# Tuning an antibody Fv against an archaeal MoaD/ThiS family protein

How do you cover a surface that mixes greasy side chains, charges of both signs and exposed backbone? Burying hydrocarbon usually helps, but every polar group stripped of water needs a new partner. That was the problem posed by a helix-and-loop site on a MoaD/ThiS family protein from a Hadesarchaea archaeon.

Target sequence: MQITVKLSGGLEKIAGTREIKVTISEGETVDTIFLKLSRRYPRMVESLFDPITGEIAGKYEVLLNGRHLREGLYTKLKNRDELLLTPKEEPPATG

Starting Fv: VH: EVKLVESGGGLVQPGGSLRLSCATSGFKFSGFSMAWVRQPPGKALEWLAFIGNKRRGETTDYSASVKGRFTISRDNSQSILYLQMNTLRAEDSATYYCARLMVPGLPYGYWGQGTLVTVSA VL: QVLMTQTPLSLPVSLGDQASISCRSSQSLSEEGEFPSLEWYLQKPGQSPKLLIYKASFRYSGVPDRFSGSGSGTDFTLKISRVEAEDLGVYYCFQNFVPSRTFGGGTKLEIK

Predicted structure:
Amino acid sequence: MQITVKLSGGLEKIAGTREIKVTISEGETVDTIFLKLSRRYPRMVESLFDPITGEIAGKYEVLLNGRHLREGLYTKLKNRDELLLTPKEEPPATG
Amino acid sequence: EVKLVESGGGLVQPGGSLRLSCATSGFKFSGFSMAWVRQPPGKALEWLAFIGNKRRGETTDYSASVKGRFTISRDNSQSILYLQMNTLRAEDSATYYCARLMVPGLPYGYWGQGTLVTVSA
Amino acid sequence: QVLMTQTPLSLPVSLGDQASISCRSSQSLSEEGEFPSLEWYLQKPGQSPKLLIYKASFRYSGVPDRFSGSGSGTDFTLKISRVEAEDLGVYYCFQNFVPSRTFGGGTKLEIK
């Protein structure tokens, strides 16, 4: 099985690509994708995670087929799923 | 700030047992995989044991030198990492460090200051 | 069981010298197309180890750019372009590729 990881908002510059194909087995989760990516794109994974919480850093979000993750990083993946790693929309600055 | 503080070291006789603790603060403990590493006086570092974070089911790995005698465990509610050491030998005499991963999938970026274990008759 | 062999065991230098430390593994530390699971740590006298380099060539945050890591397959090198007093201590390579992780034997960087 294979999924596609799409990058935006500067993550693509860190990784050197806008799209990554990842081979997966049945039962793999969004979290297991990042373990695999850490061996191919270590700087991107370092930038993506919060070193205090161990979760995706608050300025980023991960979308599965255009939707928010139902079970966060525990969310299971299917063949041909598409993950988008993208910045969250920033609220207007007040000062 | 991330802090790791080992305790529970001391003098113990061969065949004895000891439990080391690593008290943690300044981060969400359950989100990070942890390890124990030791260093005999004047000798090289030796990796001992690993325990995965909560998302990883807290799975464990051990070096051959300690497998079956040592048990790594964690208490996520108290943010404490443990090393239960049984059937201690003179060769287990060392400073014991706990360590935390940088982020998931990347290596040990944070270390405690260590606790000394001396195994002698 | 992956053996990690470091050379030299001791490396005497003058401040400002370039230093080069070798680490050899008994097997490859990567799958094809991946960075090696090879790390470098520095332990200064009386201190805990500190991460310098991960995945063979990536500097950890706050590590000066005079440190560089390189290598692939089974042969890895840590270089220090201009040794400073704060760089003195014992350098360890470490493989995190197989579950039974292993350190090298260490290389002591010291003043001539």

All structures and effects on binding described here came from computation, with nothing measured experimentally. Numbering runs sequentially along each chain and follows no antibody scheme. Each mutant was built on, and compared with, the best design so far, called the baseline.

## Heavy-chain F32V

For binding to the target, F32V was predicted to be detrimental. In CDR-H1, Phe32 had lain against the target loop from Pro51 to Gly54, whereas valine made no lasting contact. Heavy-chain Lys28 also lost its backbone hydrogen bond to target Ile52. Despite some new contacts elsewhere, valine was probably too short to hold this loop in place.

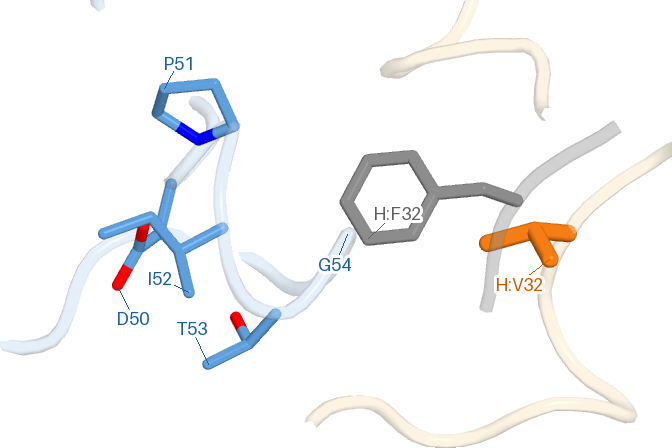
Heavy-chain F32V beside target Asp50 through Gly54, with the old side chain gray, the new one orange and target residues blue. Here and below, any dashes link polar atoms that lie close in one sampled model; the text follows the consensus of the predictions, so the two can differ.

## Heavy-chain G105S + light-chain Y54L

This pair seemed to diminish predicted affinity sharply. The backbone of Gly105 in CDR-H3 had hydrogen-bonded to target Ser38, but serine only grazed target Leu35 and Arg39. In the light-chain framework, leucine had no hydroxyl to replace the hydrogen bond from Tyr54 to target Glu46. Either loss could have driven the drop.

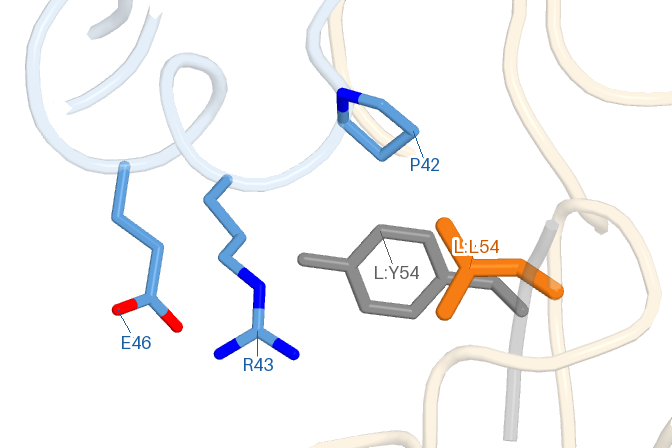
Light-chain Y54L with target Pro42, Arg43 and Glu46.

## Heavy-chain F32N + light-chain G33D

The sequence containing F32N + G33D was predicted to bind more loosely. Heavy-chain Asn32 traded the ring's broad packing for a hydrogen bond to the backbone of target Thr53, and heavy-chain Lys28 again let go of the loop. Light-chain position 33, in CDR-L1, only brushed target Arg40 before and after. The missing ring was the likelier cause, although the swaps were not separated.

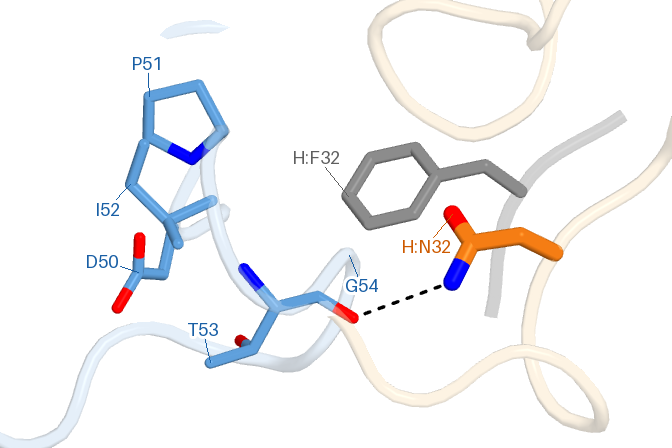
Heavy-chain F32N beside target Asp50 through Gly54.

## Heavy-chain K28S + F32S

With K28S + F32S in the binder, the complex was expected to be much less stable. Heavy-chain Ser32 found no steady partner, while Ser28 kept only glancing contacts in place of the backbone bond to target Ile52. Contacts from CDR-H2 and CDR-H3 disappeared too, suggesting that trimming CDR-H1 had shifted how the whole Fv sat.

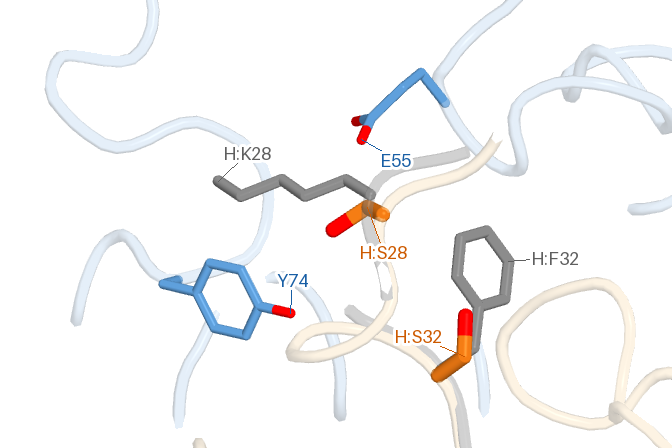
Heavy-chain K28S + F32S near target Glu55 and Tyr74, with the old binder overlaid on the new pose.

## Heavy-chain P104M + light-chain F35Y

For predicted binding, P104M + F35Y was roughly neutral, and the baseline stayed. In CDR-H3, Pro104 had touched only target Phe49, while methionine also reached Asp31, Phe34, Leu35 and Val45. In CDR-L1, Tyr35 preserved the phenylalanine's backbone bond to target Arg39 and its packing against Arg40 and Pro42. The contacts did not explain why the extra coverage brought no net gain.

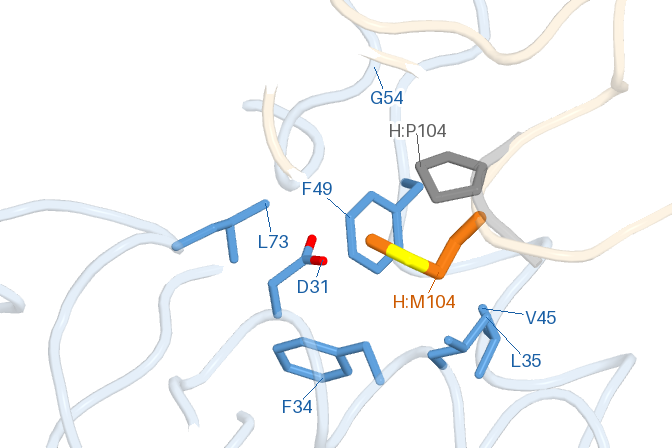
Heavy-chain P104M among target Asp31, Phe34, Leu35, Val45 and Phe49.

## Heavy-chain F32Y

F32Y appeared to cut modelled affinity severely. Tyrosine hydrogen-bonded to the backbone of target Pro51 and Gly54, but its packing shrank from the whole Pro51 to Gly54 stretch to Gly54 alone. Accommodating the hydroxyl may have pulled the ring out of its close fit.

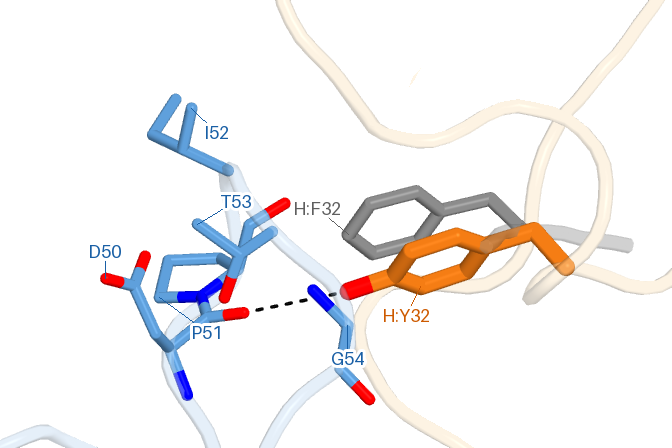
Heavy-chain F32Y beside target Asp50 through Gly54.

## Heavy-chain R55I + R56M

The mutant carrying R55I + R56M bound more loosely in the calculation. In CDR-H2, Arg55 had rested against target Leu73 and Tyr74, formed salt bridges with Asp31 and Glu55, and hydrogen-bonded to the Gly54 backbone. Isoleucine retained only the Leu73 and Tyr74 packing. Heavy-chain Met56 lost the arginine's contact with target Leu35. Hydrocarbon alone apparently suited this acidic area poorly.

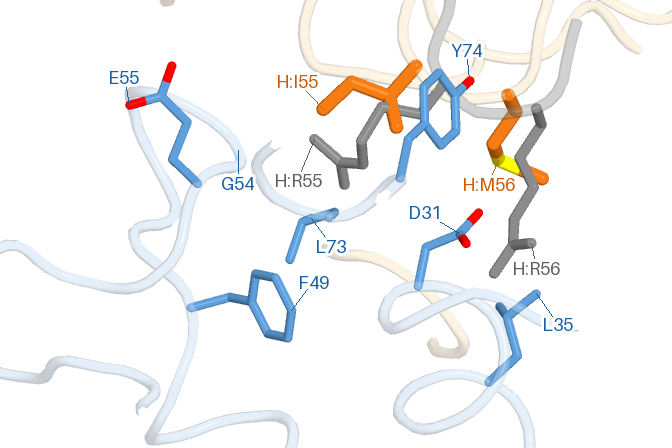
Heavy-chain R55I + R56M with target Asp31, Leu35, Glu55, Leu73 and Tyr74.

## Heavy-chain P104M

Once the binder acquired P104M alone, the complex was predicted to be more stable, and this mutant became the baseline. Methionine extended proline's contact with target Phe49 to Asp31, Phe34, Leu35 and Val45. Its long, flexible side chain plausibly filled a largely hydrophobic patch beyond proline's reach. Heavy-chain Arg56 gained a hydrogen bond to target Thr32, while heavy-chain Gly105 lost its bond to target Ser38.

In hindsight, light-chain F35Y had probably cancelled this benefit earlier, though its contacts showed no reason why.

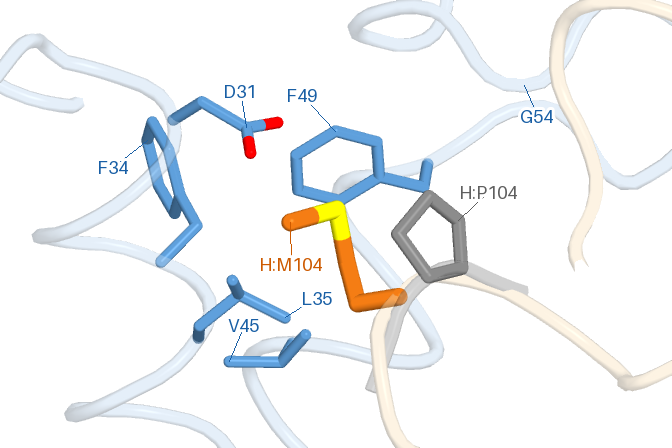
Heavy-chain P104M with target Asp31, Phe34, Leu35, Val45 and Phe49.

## Heavy-chain K28T + G31N

K28T + G31N was computed to be beneficial for binding, and both swaps joined P104M in the baseline. In CDR-H1, Thr28 kept lysine's backbone bond to target Ile52 and its packing against Thr53. Heavy-chain Gly31 had hardly reached the target, but asparagine hydrogen-bonded to the Thr53 backbone and to Glu55. Heavy-chain Met104 and Leu106 also picked up contacts with target Ser38. The new amide offered an appealing explanation, but neither swap was tested alone.

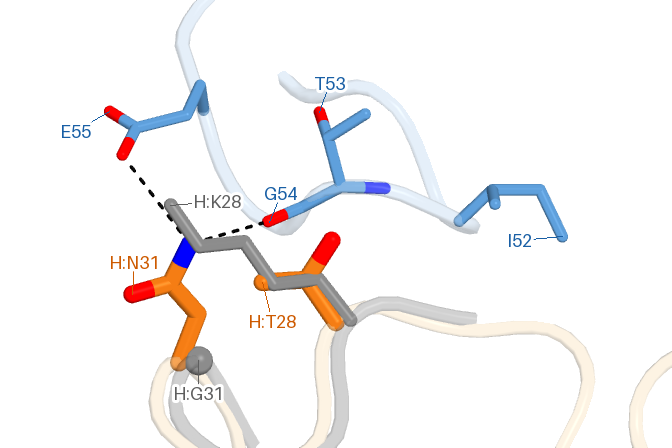
Heavy-chain K28T + G31N beside target Ile52 through Glu55.

## Heavy-chain R55N + M104P

R55N + M104P seemed to lower predicted affinity. Heavy-chain Asn55 touched only target Tyr74, giving up the salt bridges to Asp31 and Glu55. Restoring heavy-chain Pro104 left target Phe49 covered but released Asp31, Phe34 and Val45. Heavy-chain Asn31 also lost its bond to target Glu55. Both charge pairing and hydrophobic burial probably suffered.

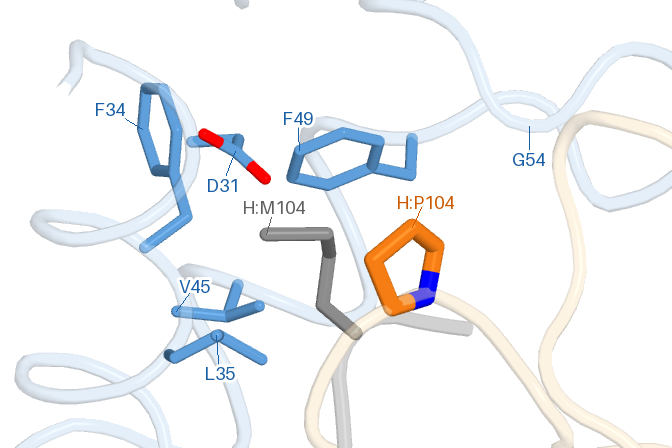
Heavy-chain M104P with target Asp31, Phe34, Val45 and Phe49.

## Heavy-chain T28Y + light-chain K55W

The sequence with T28Y + K55W was predicted to bind far more loosely. Heavy-chain Tyr28 kept threonine's contacts. In CDR-L2, tryptophan spread beyond lysine's contact with target Pro42 onto Ser38, Arg39 and Val45. Across the interface, however, heavy-chain Arg55 parted from target Asp31, and heavy-chain Asn31 lost its bond to target Glu55. Added bulk at either position may have tilted the Fv away from those polar partners.

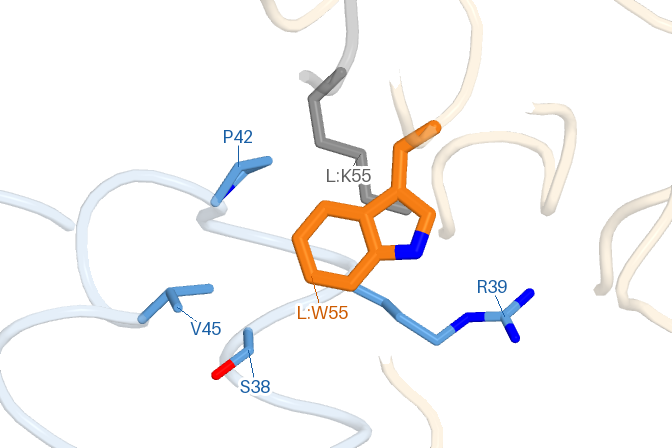
Light-chain K55W with target Ser38, Arg39, Pro42 and Val45.

## Heavy-chain F32Y on the K28T + G31N + P104M baseline

With F32Y added to this baseline, the complex was expected to be less stable. Tyrosine hydrogen-bonded to the backbone of target Asp50, Pro51 and Gly54, but stopped packing against Pro51 and Ile52. Heavy-chain Arg56 also lost its bond to target Thr32. New hydrogen bonds often just replace bonds to water, which may be why these failed to repay the lost packing.

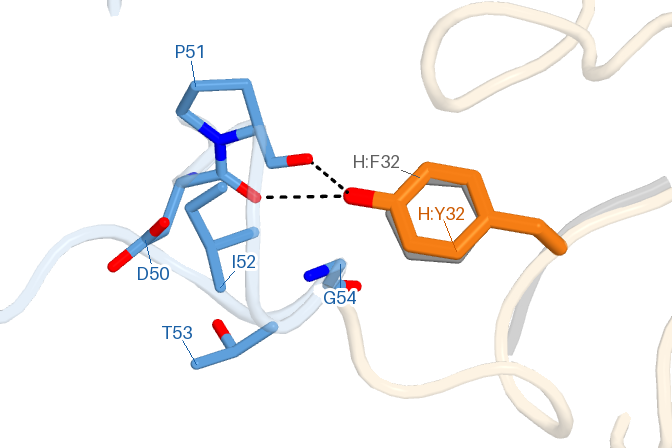
Heavy-chain F32Y with target Asp50 through Gly54.

## Heavy-chain R56K + V103S

For modelled binding, R56K + V103S was detrimental. Heavy-chain Lys56 preserved the salt bridge that arginine by now made with target Asp31, but not the hydrogen bond to Thr32. In CDR-H3, Ser103 still touched target Phe49, while Leu106 slipped off target Ser38. Lysine's more limited hydrogen bonding, or serine's poorer match to an aromatic ring, could have been responsible.

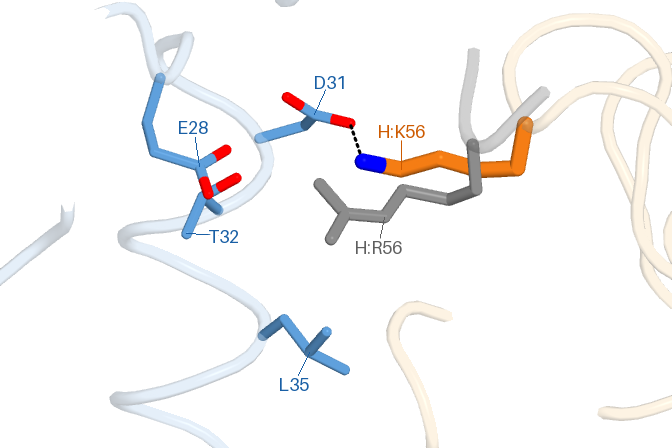
Heavy-chain R56K with target Glu28, Asp31, Thr32 and Leu35.

## Heavy-chain F32Y + light-chain G33Y

F32Y + G33Y appeared to weaken computed affinity. Heavy-chain Tyr32 again bonded to the target loop's backbone, with its packing reduced to Gly54. Light-chain Tyr33 merely skimmed target Arg40, as glycine had. Since F32Y alone had already been unfavorable on this baseline, it probably accounted for the result.

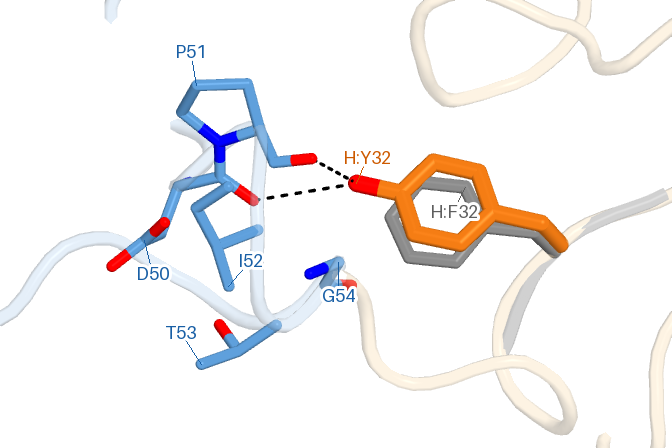
Heavy-chain F32Y next to target Asp50 through Gly54.

## Heavy-chain F27Y

The F27Y mutant was predicted to bind about as tightly as the baseline and was not carried forward. Either ring at this CDR-H1 position rested against target Ile52. Unlike at heavy-chain position 32, the hydroxyl apparently fitted without disturbing the packing.

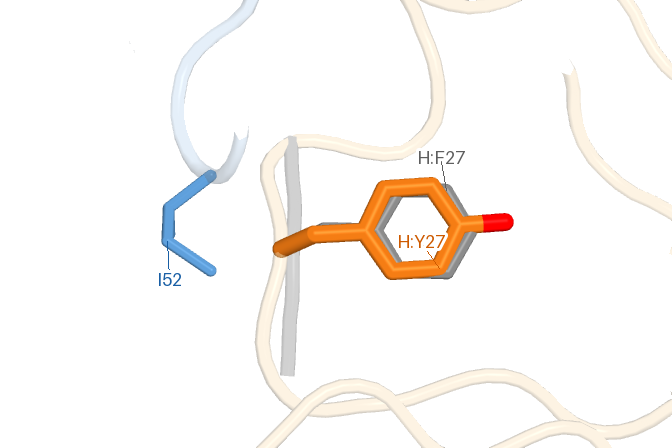
Heavy-chain F27Y beside target Ile52.

## Heavy-chain V103L

After the binder acquired V103L, the modelled complex was less stable. Leucine met target Phe49 just as valine had, but neighboring heavy-chain Met102 lost contact with target Glu46. The longer side chain may have nudged CDR-H3 out of position without finding anything new to cover.

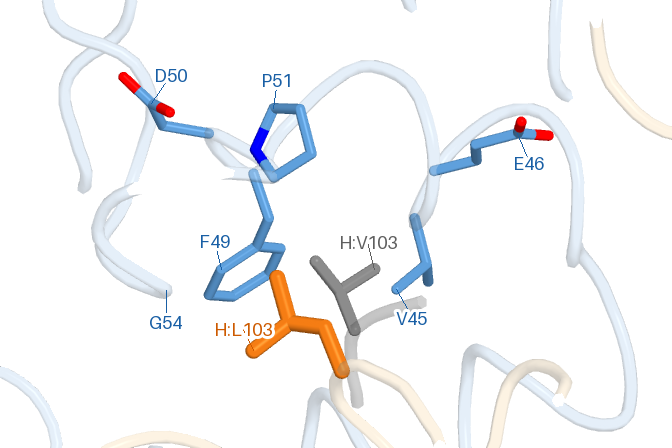
Heavy-chain V103L with target Val45, Glu46, Phe49 and Pro51.

## Heavy-chain R100V

R100V was predicted to be strongly detrimental to binding. Arg100 in CDR-H3 had hydrogen-bonded to the backbone of target Pro51, whereas valine held no contact. The losses spread: heavy-chain Phe32 came off target Pro51, heavy-chain Met102 came off target Glu46, and heavy-chain Arg55 lost its salt bridge to target Asp31. The arginine therefore seemed to help position several loops.

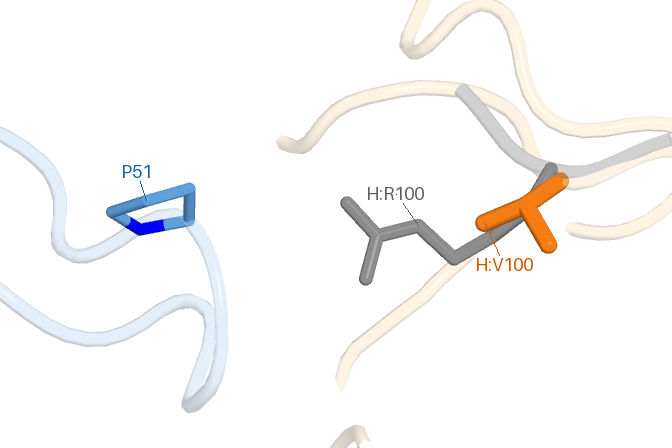
Heavy-chain R100V beside target Pro51.

## Light-chain R59L

R59L seemed to leave predicted affinity essentially intact, and the baseline was retained. Neither arginine nor leucine at this CDR-L2 position made a persistent contact with the target, which probably explained why removing the charge mattered so little.

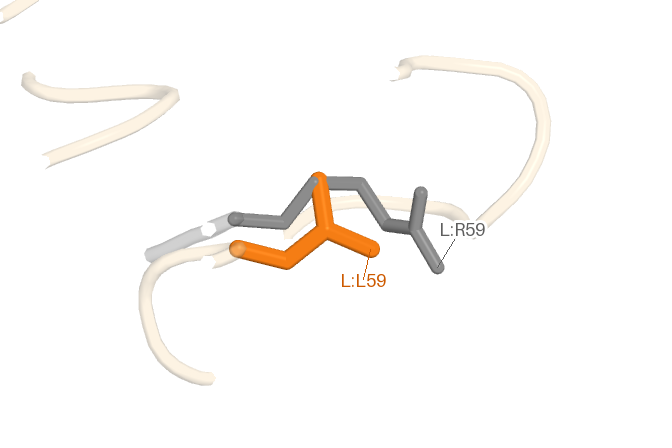
Light-chain R59L, with no target residue near enough to be drawn.

## The resulting Fv

The best design overall carried heavy-chain K28T + G31N + P104M with the light chain unchanged. It was predicted to bind far better than the starting Fv, and its interface was modelled with confidence.

Final sequence: VH: EVKLVESGGGLVQPGGSLRLSCATSGFTFSNFSMAWVRQPPGKALEWLAFIGNKRRGETTDYSASVKGRFTISRDNSQSILYLQMNTLRAEDSATYYCARLMVMGLPYGYWGQGTLVTVSA VL: QVLMTQTPLSLPVSLGDQASISCRSSQSLSEEGEFPSLEWYLQKPGQSPKLLIYKASFRYSGVPDRFSGSGSGTDFTLKISRVEAEDLGVYYCFQNFVPSRTFGGGTKLEIK

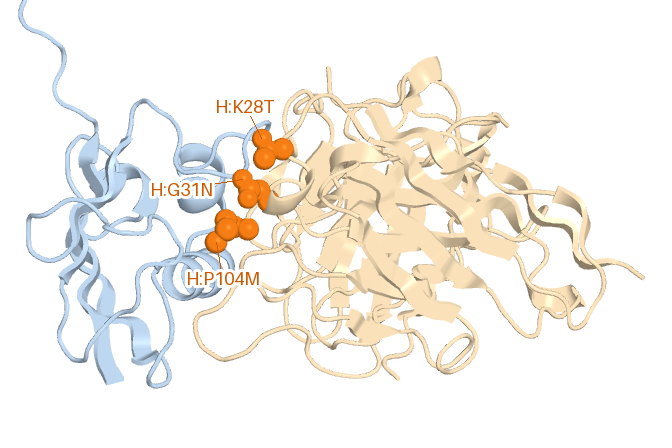
The whole final complex, with the target pale blue, the binder pale orange and the side chains that differ from the start as orange spheres.

## What this target wants from a binder

Along the target's Pro51 to Gly54 loop, the predictions favored phenylalanine at heavy-chain position 32, backed by heavy-chain Arg100 reaching the Pro51 backbone. Heavy-chain Thr28 and Asn31 were favored as a pair, the former bonding through its backbone and the latter offering a small polar side chain. Heavy-chain position 27 accepted phenylalanine or tyrosine.

At the hydrophobic patch around target Phe34, Val45 and Phe49, they favored a flexible, nonpolar methionine at heavy-chain position 104 beside a compact Val103. Near target Asp31 and Glu55, they favored keeping heavy-chain Arg55 and Arg56. Light-chain Glu34, Phe35, Tyr54, Lys55 and Phe58 covered the target between Arg39 and Glu46 with a salt bridge, hydrogen bonds and packing, and no mutant altering that group improved on its baseline.

The predictions argued against smaller residues or tyrosine at heavy-chain position 32, against removing the heavy-chain interface arginines, and against leucine at heavy-chain position 103. Light-chain Y54L and K55W also deserved caution, though each was tried only alongside another swap. Above all, extra bulk or hydrogen bonds did not improve predicted binding when they cost the ring packing on the target loop or the salt bridges beside it.